User: The target is a DUF4296 domain-containing protein from Bacteroidota.
Target sequence: MNLSYMVNLKVRYPLLLFMMLVLGSCSRPDYGALLHFNNAELYFTERVTESEATRLGEYLVDYGIFSGQVITVQLDKDQTTYLFRWVFPDTTTLDSTALRNVGLFTIQLSEEVFHHAPVDIHFCNERLETQKVVPFLATNTEAVRQDQE
Starting minibinder sequence: MKPKFEVELKEVPLENIILAILINKKGDKVYAYAEVDDDGNIIEFDFLPFGKKFAKKIKEKYFDEIRELVQKKIKENQ

In silico complex, binder last:
């Protein structure tokens, strides 16, 4: 009888599969509820509505950002500012041109998705911990209004 | 062949950058940026990179025409 064969076959694969299922089924409650758009995952917190998250996800599909790539994002909100958290493994690859374009994208999201509300883009690790923030690129009119009492 | 877009320019707090919003008759919007010199001449123009699928079709067909529409609008607003 080959005890090494029995232990190796029964222990390795079932335990790995169980570990994967447990991690998947114990999805991140602090990340919020989950929507799927193609291969993208869009989490949203209790500070935003499913309708808001759906509007964002549908916009990103229509605009071609959720086009089949594996992307994980979270929509959150702090008072009146939306937080668009984007899982991005290595922010050191973001050069000045990329960061400028992300800044312009905050205006696009504000206008097209968030009814002119400000939105900050947070580049995050896979635990949705912020590594870099691109704040809302307020226009001259909005900047003047915010500076005035 | 003339593209049928209204061009809306938006000032942004970035040096020498103008955001261009291209709006068709249906209300669909395509976002682009222009980097300009001191005279308002475009020295760099492209569509925002997120949305490559939708903007790619517009870009492949109408890039030069749209760049000229945006250039013309910039000069009109000077």
């Amino acid at each position: 009888m080959n005890l090494s064969y029995m232990v190796n076959l029964k222990v390795r694969y079932p335990l790995l599969l169980f570990m994967m299922l447990v991690l998947g089924s114990c999805s991140r409650p602090d990340y919020g509820a989950l929507l799927h758009f193609n291969n993208a995952e869009l989490y949203f917190t209790e500070r935003v509505t499913e309708s808001e998250a759906t509007r964002l996800g549908e916009y990103l599909v229509d605009y071609g950002i959720f086009s089949g790539q594996v992307i994980t994002v979270q929509l959150d909100k702090d008072q009146t500012t939306y937080l668009f958290r984007w899982v991005f493994p290595d922010t050191t690859t973001l050069d000045s041109t990329a960061l400028r374009n992300v800044g312009l994208f905050t205006i696009q999201l504000s206008e097209e998705v968030f009814h002119h509300a400000p939105v900050d883009i947070h580049f995050c690790n896979e635990r949705l911990e912020t590594q870099k923030v691109v704040p809302f690129l307020a226009t001259n009119t909005e900047a003047v209004r915010q500076d005035q009492e | 062949m003339k593209p049928k877009f209204e061009v809306e320019l938006k000032e942004v707090p970035l040096e020498n950058i103008i955001l261009a919003i291209l709006i068709n008759k249906k209300g669909d919007k395509v976002y682009a940026y222009a980097e300009v010199d001191d005279d308002g001449n475009i020295i760099e123009f492209d569509f925002l990179p997120f949305g490559k699928k939708f903007a790619k079709k517009i870009k492949e067909k109408y890039f030069d025409e749209i760049r000229e529409l945006v250039q013309k609008k910039i000069k009109e607003n000077q």

Expert: All the structures here are computed, as is every verdict on whether a mutation strengthens, weakens or preserves binding.

User: What happens if the binder gets L to A at position 19 and F to Y at position 50?

Expert: Predicted affinity is far lower than for the starting design, which remains the reference. Originally, L19 on strand 2 lies against the target's L104 and I107, and loop residue F50 against its I65 and W86. The mutant has no reliable pose, so its contacts are unknown. Shrinking one hydrophobic side chain or adding a hydroxyl to the other could each be costly.

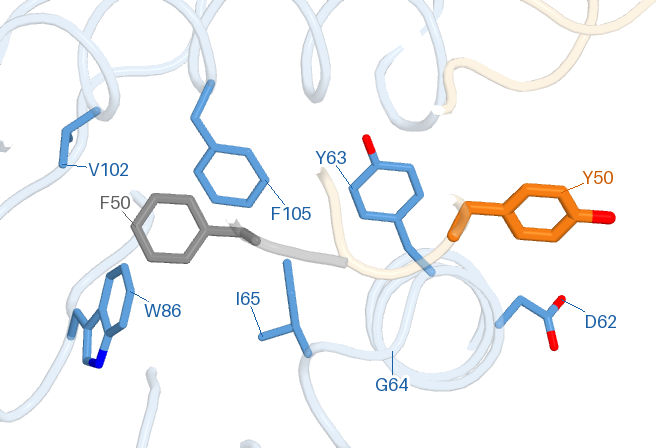
F to Y at position 50, overlaid on the earlier pose near the target's Y63, I65 and W86, with the old side chain gray, the new one orange and target residues blue. Each close-up shows one of several predicted models, with close polar atoms joined by dashes; the description keeps to bonds found in a majority of the models.

User: What about G to P at position 51 with K to E at position 61?

Expert: This mutant comes out ahead in the prediction and becomes the reference. In the loop, G51 only grazes the target's Y63 and G64, whereas proline rests against Y63. The binder's K29 and P49 gain backbone hydrogen bonds to the target's Y63 and Q108, respectively. Position 61, on helix 1, makes no lasting contact either way. Proline may steady the loop, though the charge reversal could also contribute.

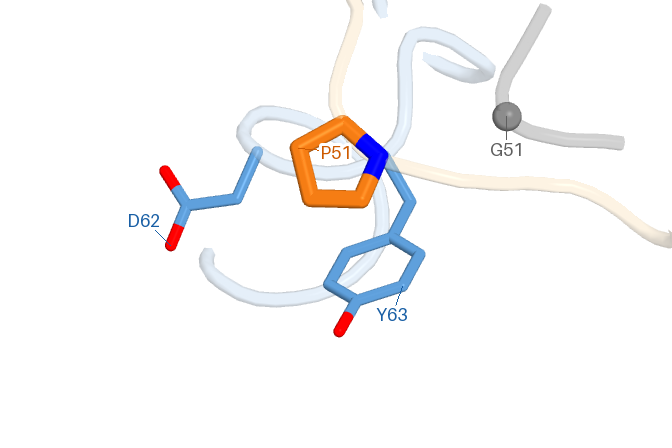
G to P at position 51 beside the target's D62 and Y63, with the old binder overlaid on the new pose.

User: How does L to Y at position 14 fare with L to N at position 48?

Expert: Predicted affinity drops sharply, so neither is kept. Loop residue L14 touches the target's R100, L104 and L137, but tyrosine misses L104. In another loop, N48 trades leucine's packing against the target's N101 and L104 for a hydrogen bond to Q108. The binder shifts, and its I17 also leaves L104. Uncovering that hydrophobic side chain probably costs more than the bond returns.

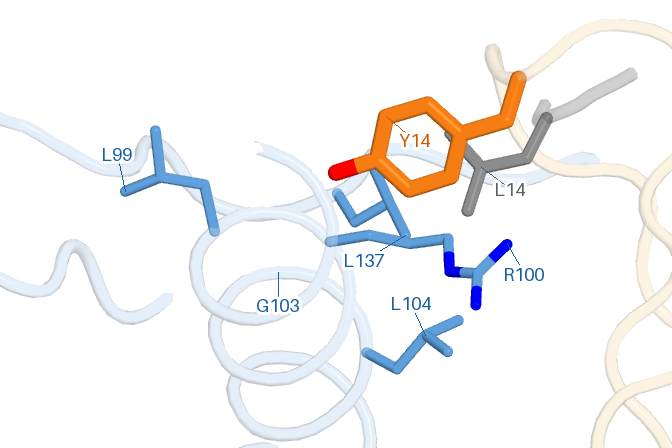
L to Y at position 14, near the target's R100, L104 and L137.

User: And L to R at position 48 with P to Q at position 51?

Expert: The pair comes out far behind in the prediction. R48 hydrogen-bonds to the target's N101 and Q108 and still touches L104, but Q51 keeps little of proline's contact with the target's Y63. The pose moves, pulling the binder's K10 and V12 off the target's I107. New hydrogen bonds are no guarantee of improvement, since polar groups must shed water to form them.

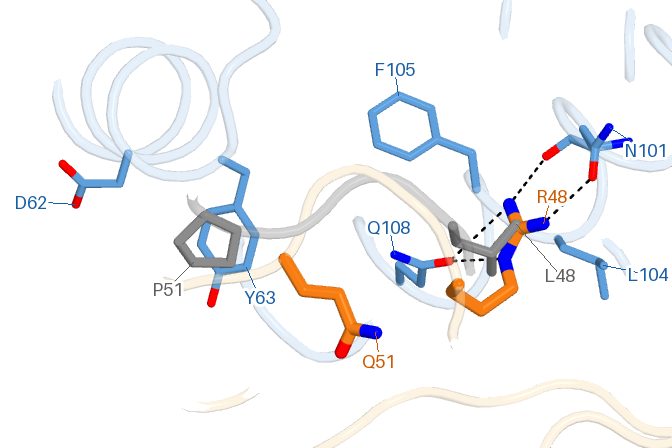
L to R at position 48 and P to Q at position 51, with the target's Y63, N101, L104 and Q108.

User: What does K to E at position 29 do alongside L to V at position 48?

Expert: Predicted affinity is much lower. K29, on strand 3, forms a salt bridge with the target's E112, whereas glutamate puts a negative charge near its E111. The shorter V48 touches the target's L104 and Q108 in a shifted pose, and the binder's K10 loses its salt bridge to E111. Charge repulsion is a plausible cause, though valine may share the blame.

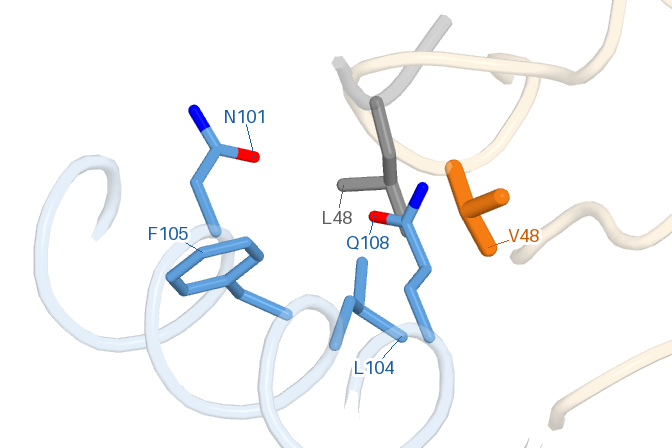
L to V at position 48, near the target's N101, L104 and Q108.

User: Suppose it is L to T at position 14 and K to R at position 29?

Expert: That mutant falls behind in the prediction. R29 makes salt bridges with the target's E111 and E112, although the backbone bond to Y63 disappears. T14 loses the target's R100 and L104 and only brushes L137. Arginine looks suited to the acidic patch, so the small, polar threonine is the likelier liability.

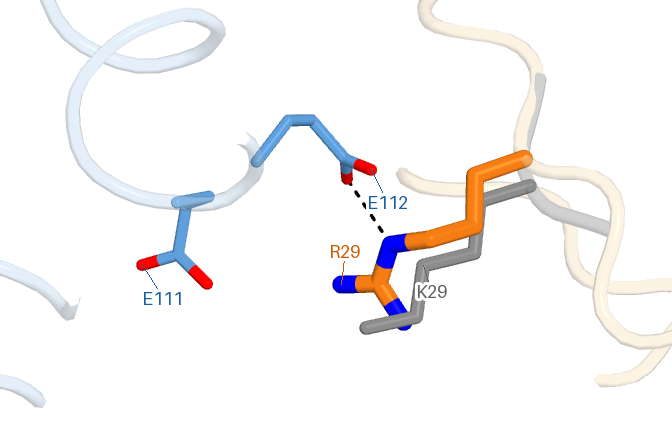
K to R at position 29, beside the target's E111 and E112.

User: What about I to V at position 17 with L to A at position 19?

Expert: Predicted affinity falls a long way. On strand 2, I17 covers the target's R100 and L104, and L19 meets its I107. The smaller replacements hardly reach these residues, the pose shifts, and the binder's V12 loses L104 and I107 too. The strand seems to need enough bulk to reach the target's helix.

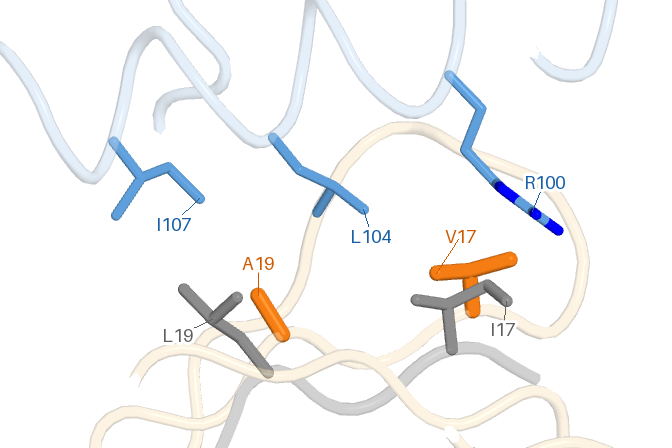
I to V at position 17 and L to A at position 19, facing the target's R100, L104 and I107.

User: How about Y to W at position 33 and F to L at position 50?

Expert: Predicted affinity is higher, and both mutations enter the reference. On strand 3, W33 gives up tyrosine's hydrogen bond to the target's R100 but still lies against R100 and L104. Position 50 only skims the target, at Y63 before and at D62 and Y63 after. The broader ring may cover its partners better, but the contacts show no clear reason for the gain.

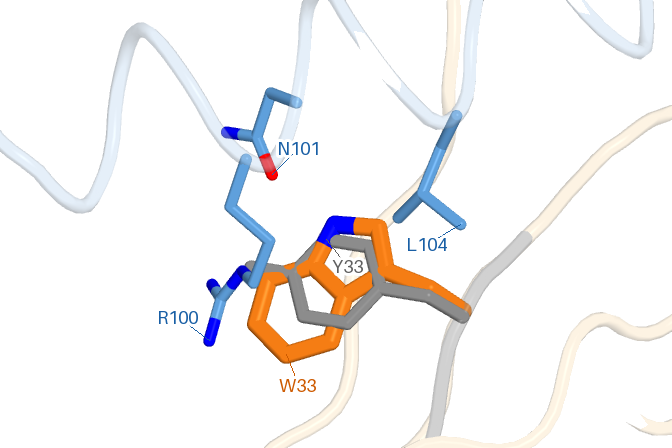
Y to W at position 33, near the target's R100, N101 and L104.

User: What follows from I to Y at position 17 and Y to A at position 31?

Expert: The mutant lands far behind the new reference in the prediction. Y17 hydrogen-bonds to the target's R100 but loses L104, and the binder's W33 loses R100. On strand 3, Y31 lies against the target's Q108 and E112 and hydrogen-bonds to E112, while alanine makes no stable contact. The new bond probably cannot repay so much lost packing.

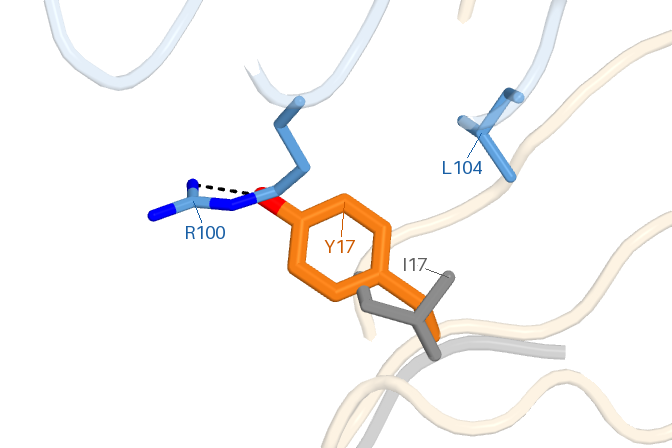
I to Y at position 17, with the target's R100 and L104.

User: And L to V at position 19 with L to F at position 50?

Expert: Predicted affinity is far lower. Leucine 19 reaches the target's I107, but valine scarcely does, and the binder's V12 comes off the target's L104. The restored F50 stays at the fringe of the target's D62 and Y63, as leucine does. The contacts point toward the shortening at 19, though the reversal at 50 may matter too.

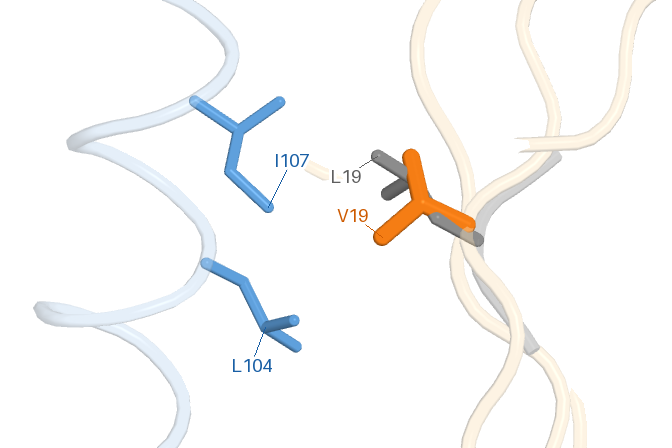
L to V at position 19, opposite the target's L104 and I107.

User: What about P to Q at position 13 and P to E at position 51?

Expert: These come out well behind in the prediction. In its loop, Q13 exchanges proline's contact with the target's L137 for packing and a backbone hydrogen bond with A138. E51 has only a faint contact with the target's Y63. The pose shifts, and the binder's L14 and I17 leave the target's L104. Without the prolines, the loops may hold their shape less well.

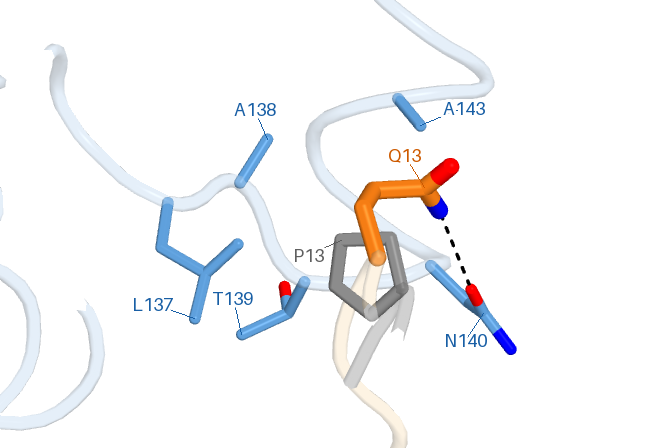
P to Q at position 13, near the target's L137 and A138.

User: How do L to F at position 9 and P to A at position 51 compare?

Expert: Predicted affinity is much lower. Position 9, on strand 1, has no persistent target contact with either residue. A51 still touches the target's Y63 and adds a backbone hydrogen bond to it, but the binder's P49 loses the target's I65, F105 and Q108. Proline 51 may position its neighbor, or F9 may disturb the binder's fold.

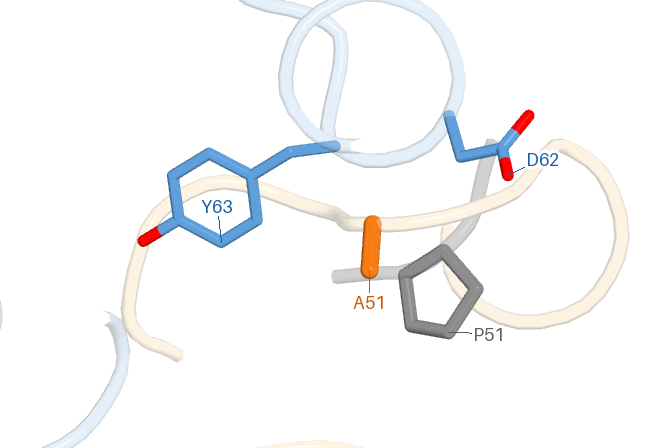
P to A at position 51, beside the target's D62 and Y63.

User: What happens with P to E at position 13 and W to Y at position 33?

Expert: Predicted affinity is about the same, and the reference stands. E13 swaps contact with the target's L137 for a backbone hydrogen bond to A138. Y33 keeps the target's R100 and L104 and regains its hydrogen bond to R100, which also forms a salt bridge with the binder's E44. Neither P13 nor W33 appears essential, although opposing effects could be cancelling.

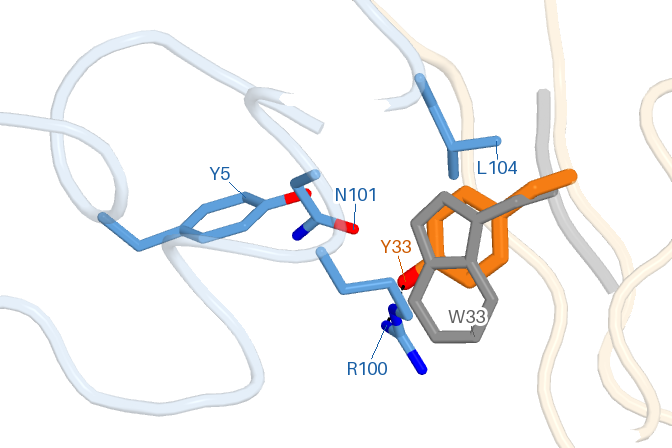
W to Y at position 33, near the target's R100 and L104.

User: And I to M at position 17 with P to E at position 49?

Expert: The prediction puts this mutant far behind. M17 keeps the target's R100 but loses L104. In the loop, E49 retains proline's packing with the target's I65 and F105 and its backbone bond to Q108. Uncovering L104 or placing a charge against hydrophobic residues could explain the drop.

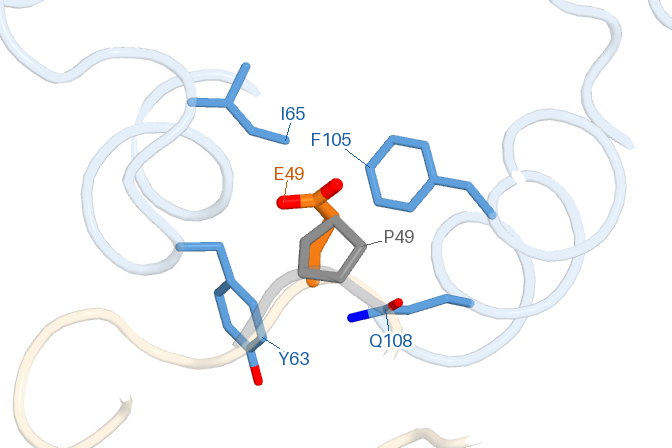
P to E at position 49, among the target's I65, F105 and Q108.

User: What about K to I at position 10 and V to L at position 12?

Expert: The mutant comes out roughly level in the prediction and is not adopted. On strand 1, I10 still touches the target's T139 but cannot form lysine's salt bridge with E111. Loop residue 12 switches from the target's L104 to L137, and the binder's L14 and I17 also lose L104. The added hydrophobic bulk may compensate, but evidently losing some L104 contacts is not always costly.

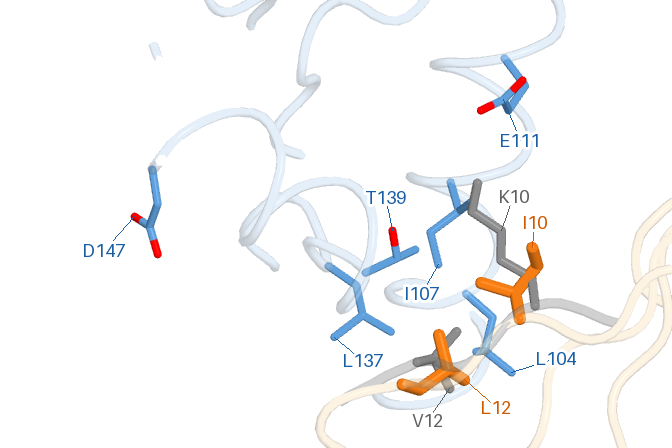
K to I at position 10 and V to L at position 12, near the target's L104, E111, L137 and T139.

User: How does E to D at position 35 do with L to K at position 48?

Expert: Predicted affinity is far lower. On strand 3, D35 forms a salt bridge with the target's R100, which E35 hardly reaches. K48 gives up leucine's contact with the target's L104 and only grazes N101 and Q108. Replacing a hydrophobic contact with an unpaired charge probably outweighs the new bridge.

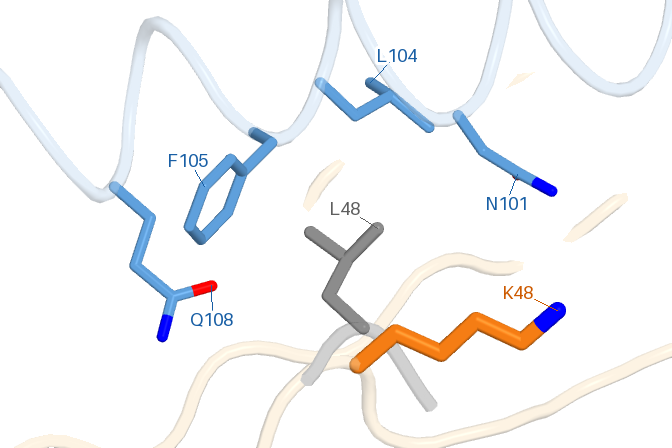
L to K at position 48, near the target's N101, L104 and Q108.

User: And L to Q at position 19 with P to R at position 49?

Expert: They trail the reference by a wide margin in the prediction. Q19 still meets the target's I107, and R49 keeps its I65, F105 and Q108, so the contacts alone do not explain the result. Both mutations put polar groups against hydrophobic partners, which may be the cost.

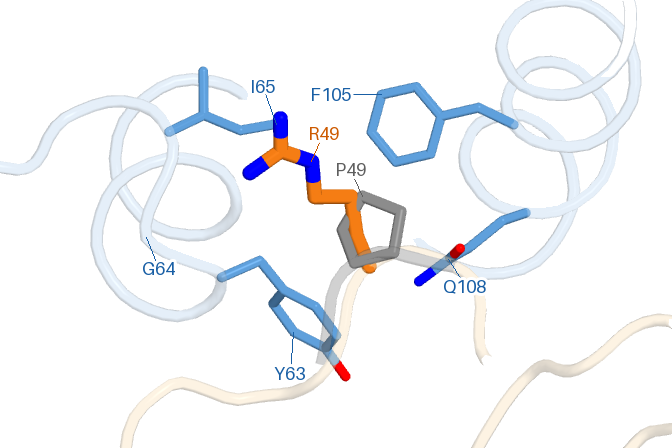
P to R at position 49, with the target's I65, F105 and Q108.

User: What about L to P at position 14 and L to V at position 48?

Expert: Predicted affinity drops steeply. P14 has none of leucine's contacts with the target's R100, L104 and L137, and V48 only skims L104. The pose shifts, and the binder's P49 comes away from the target's I65 and F105. Both replacements may be too short to hold the loops against the target.

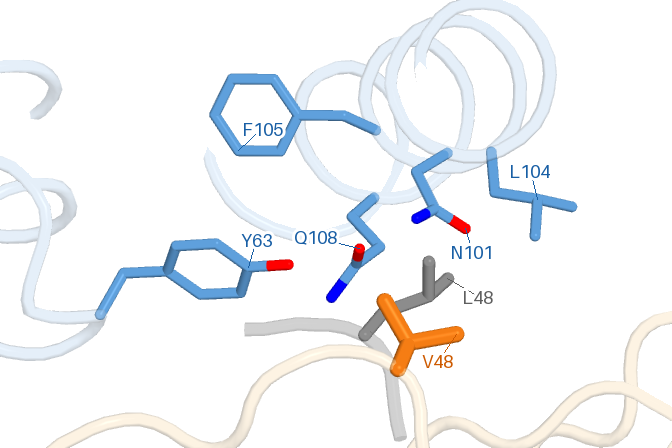
L to V at position 48, near the target's Y63, L104 and Q108.

User: Which design is best overall, and what does this target want from a binder?

Expert: The best carries G to P at position 51, K to E at position 61, Y to W at position 33 and F to L at position 50. It comes out far ahead of the start in the prediction, with a confidently modelled interface.
Its sequence is: MKPKFEVELKEVPLENIILAILINKKGDKVYAWAEVDDDGNIIEFDFLPLPKKFAKKIKEEYFDEIRELVQKKIKENQ

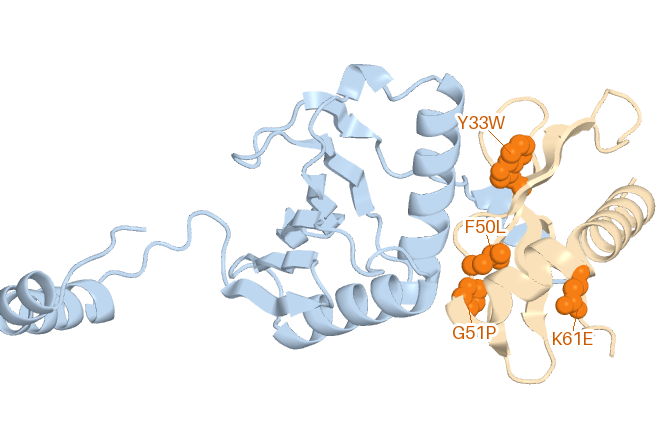
The final complex, with the target pale blue, the binder pale orange and the side chains that differ from the start as orange spheres.

The predictions favor hydrophobic cover of the target's helix around R100, L104 and I107, supplied by the binder's L14, I17, L19 and L48, with tryptophan or tyrosine at 33. They also favor the binder's P49 against the target's I65 and F105, and P51 against Y63. By the target's acidic E111 and E112, the preferred binder residues are a positive side chain at 29 and tyrosine at 31. Binder positions 10, 12 and 13 appear more tolerant.

Because the mutations come in pairs, each preference is an inference. The predictions argue against shortening the binder's hydrophobic side chains at 14, 17, 19 and 48, putting an acid at 29, replacing the prolines at 49 and 51, or trading hydrophobic packing for a new hydrogen bond or salt bridge.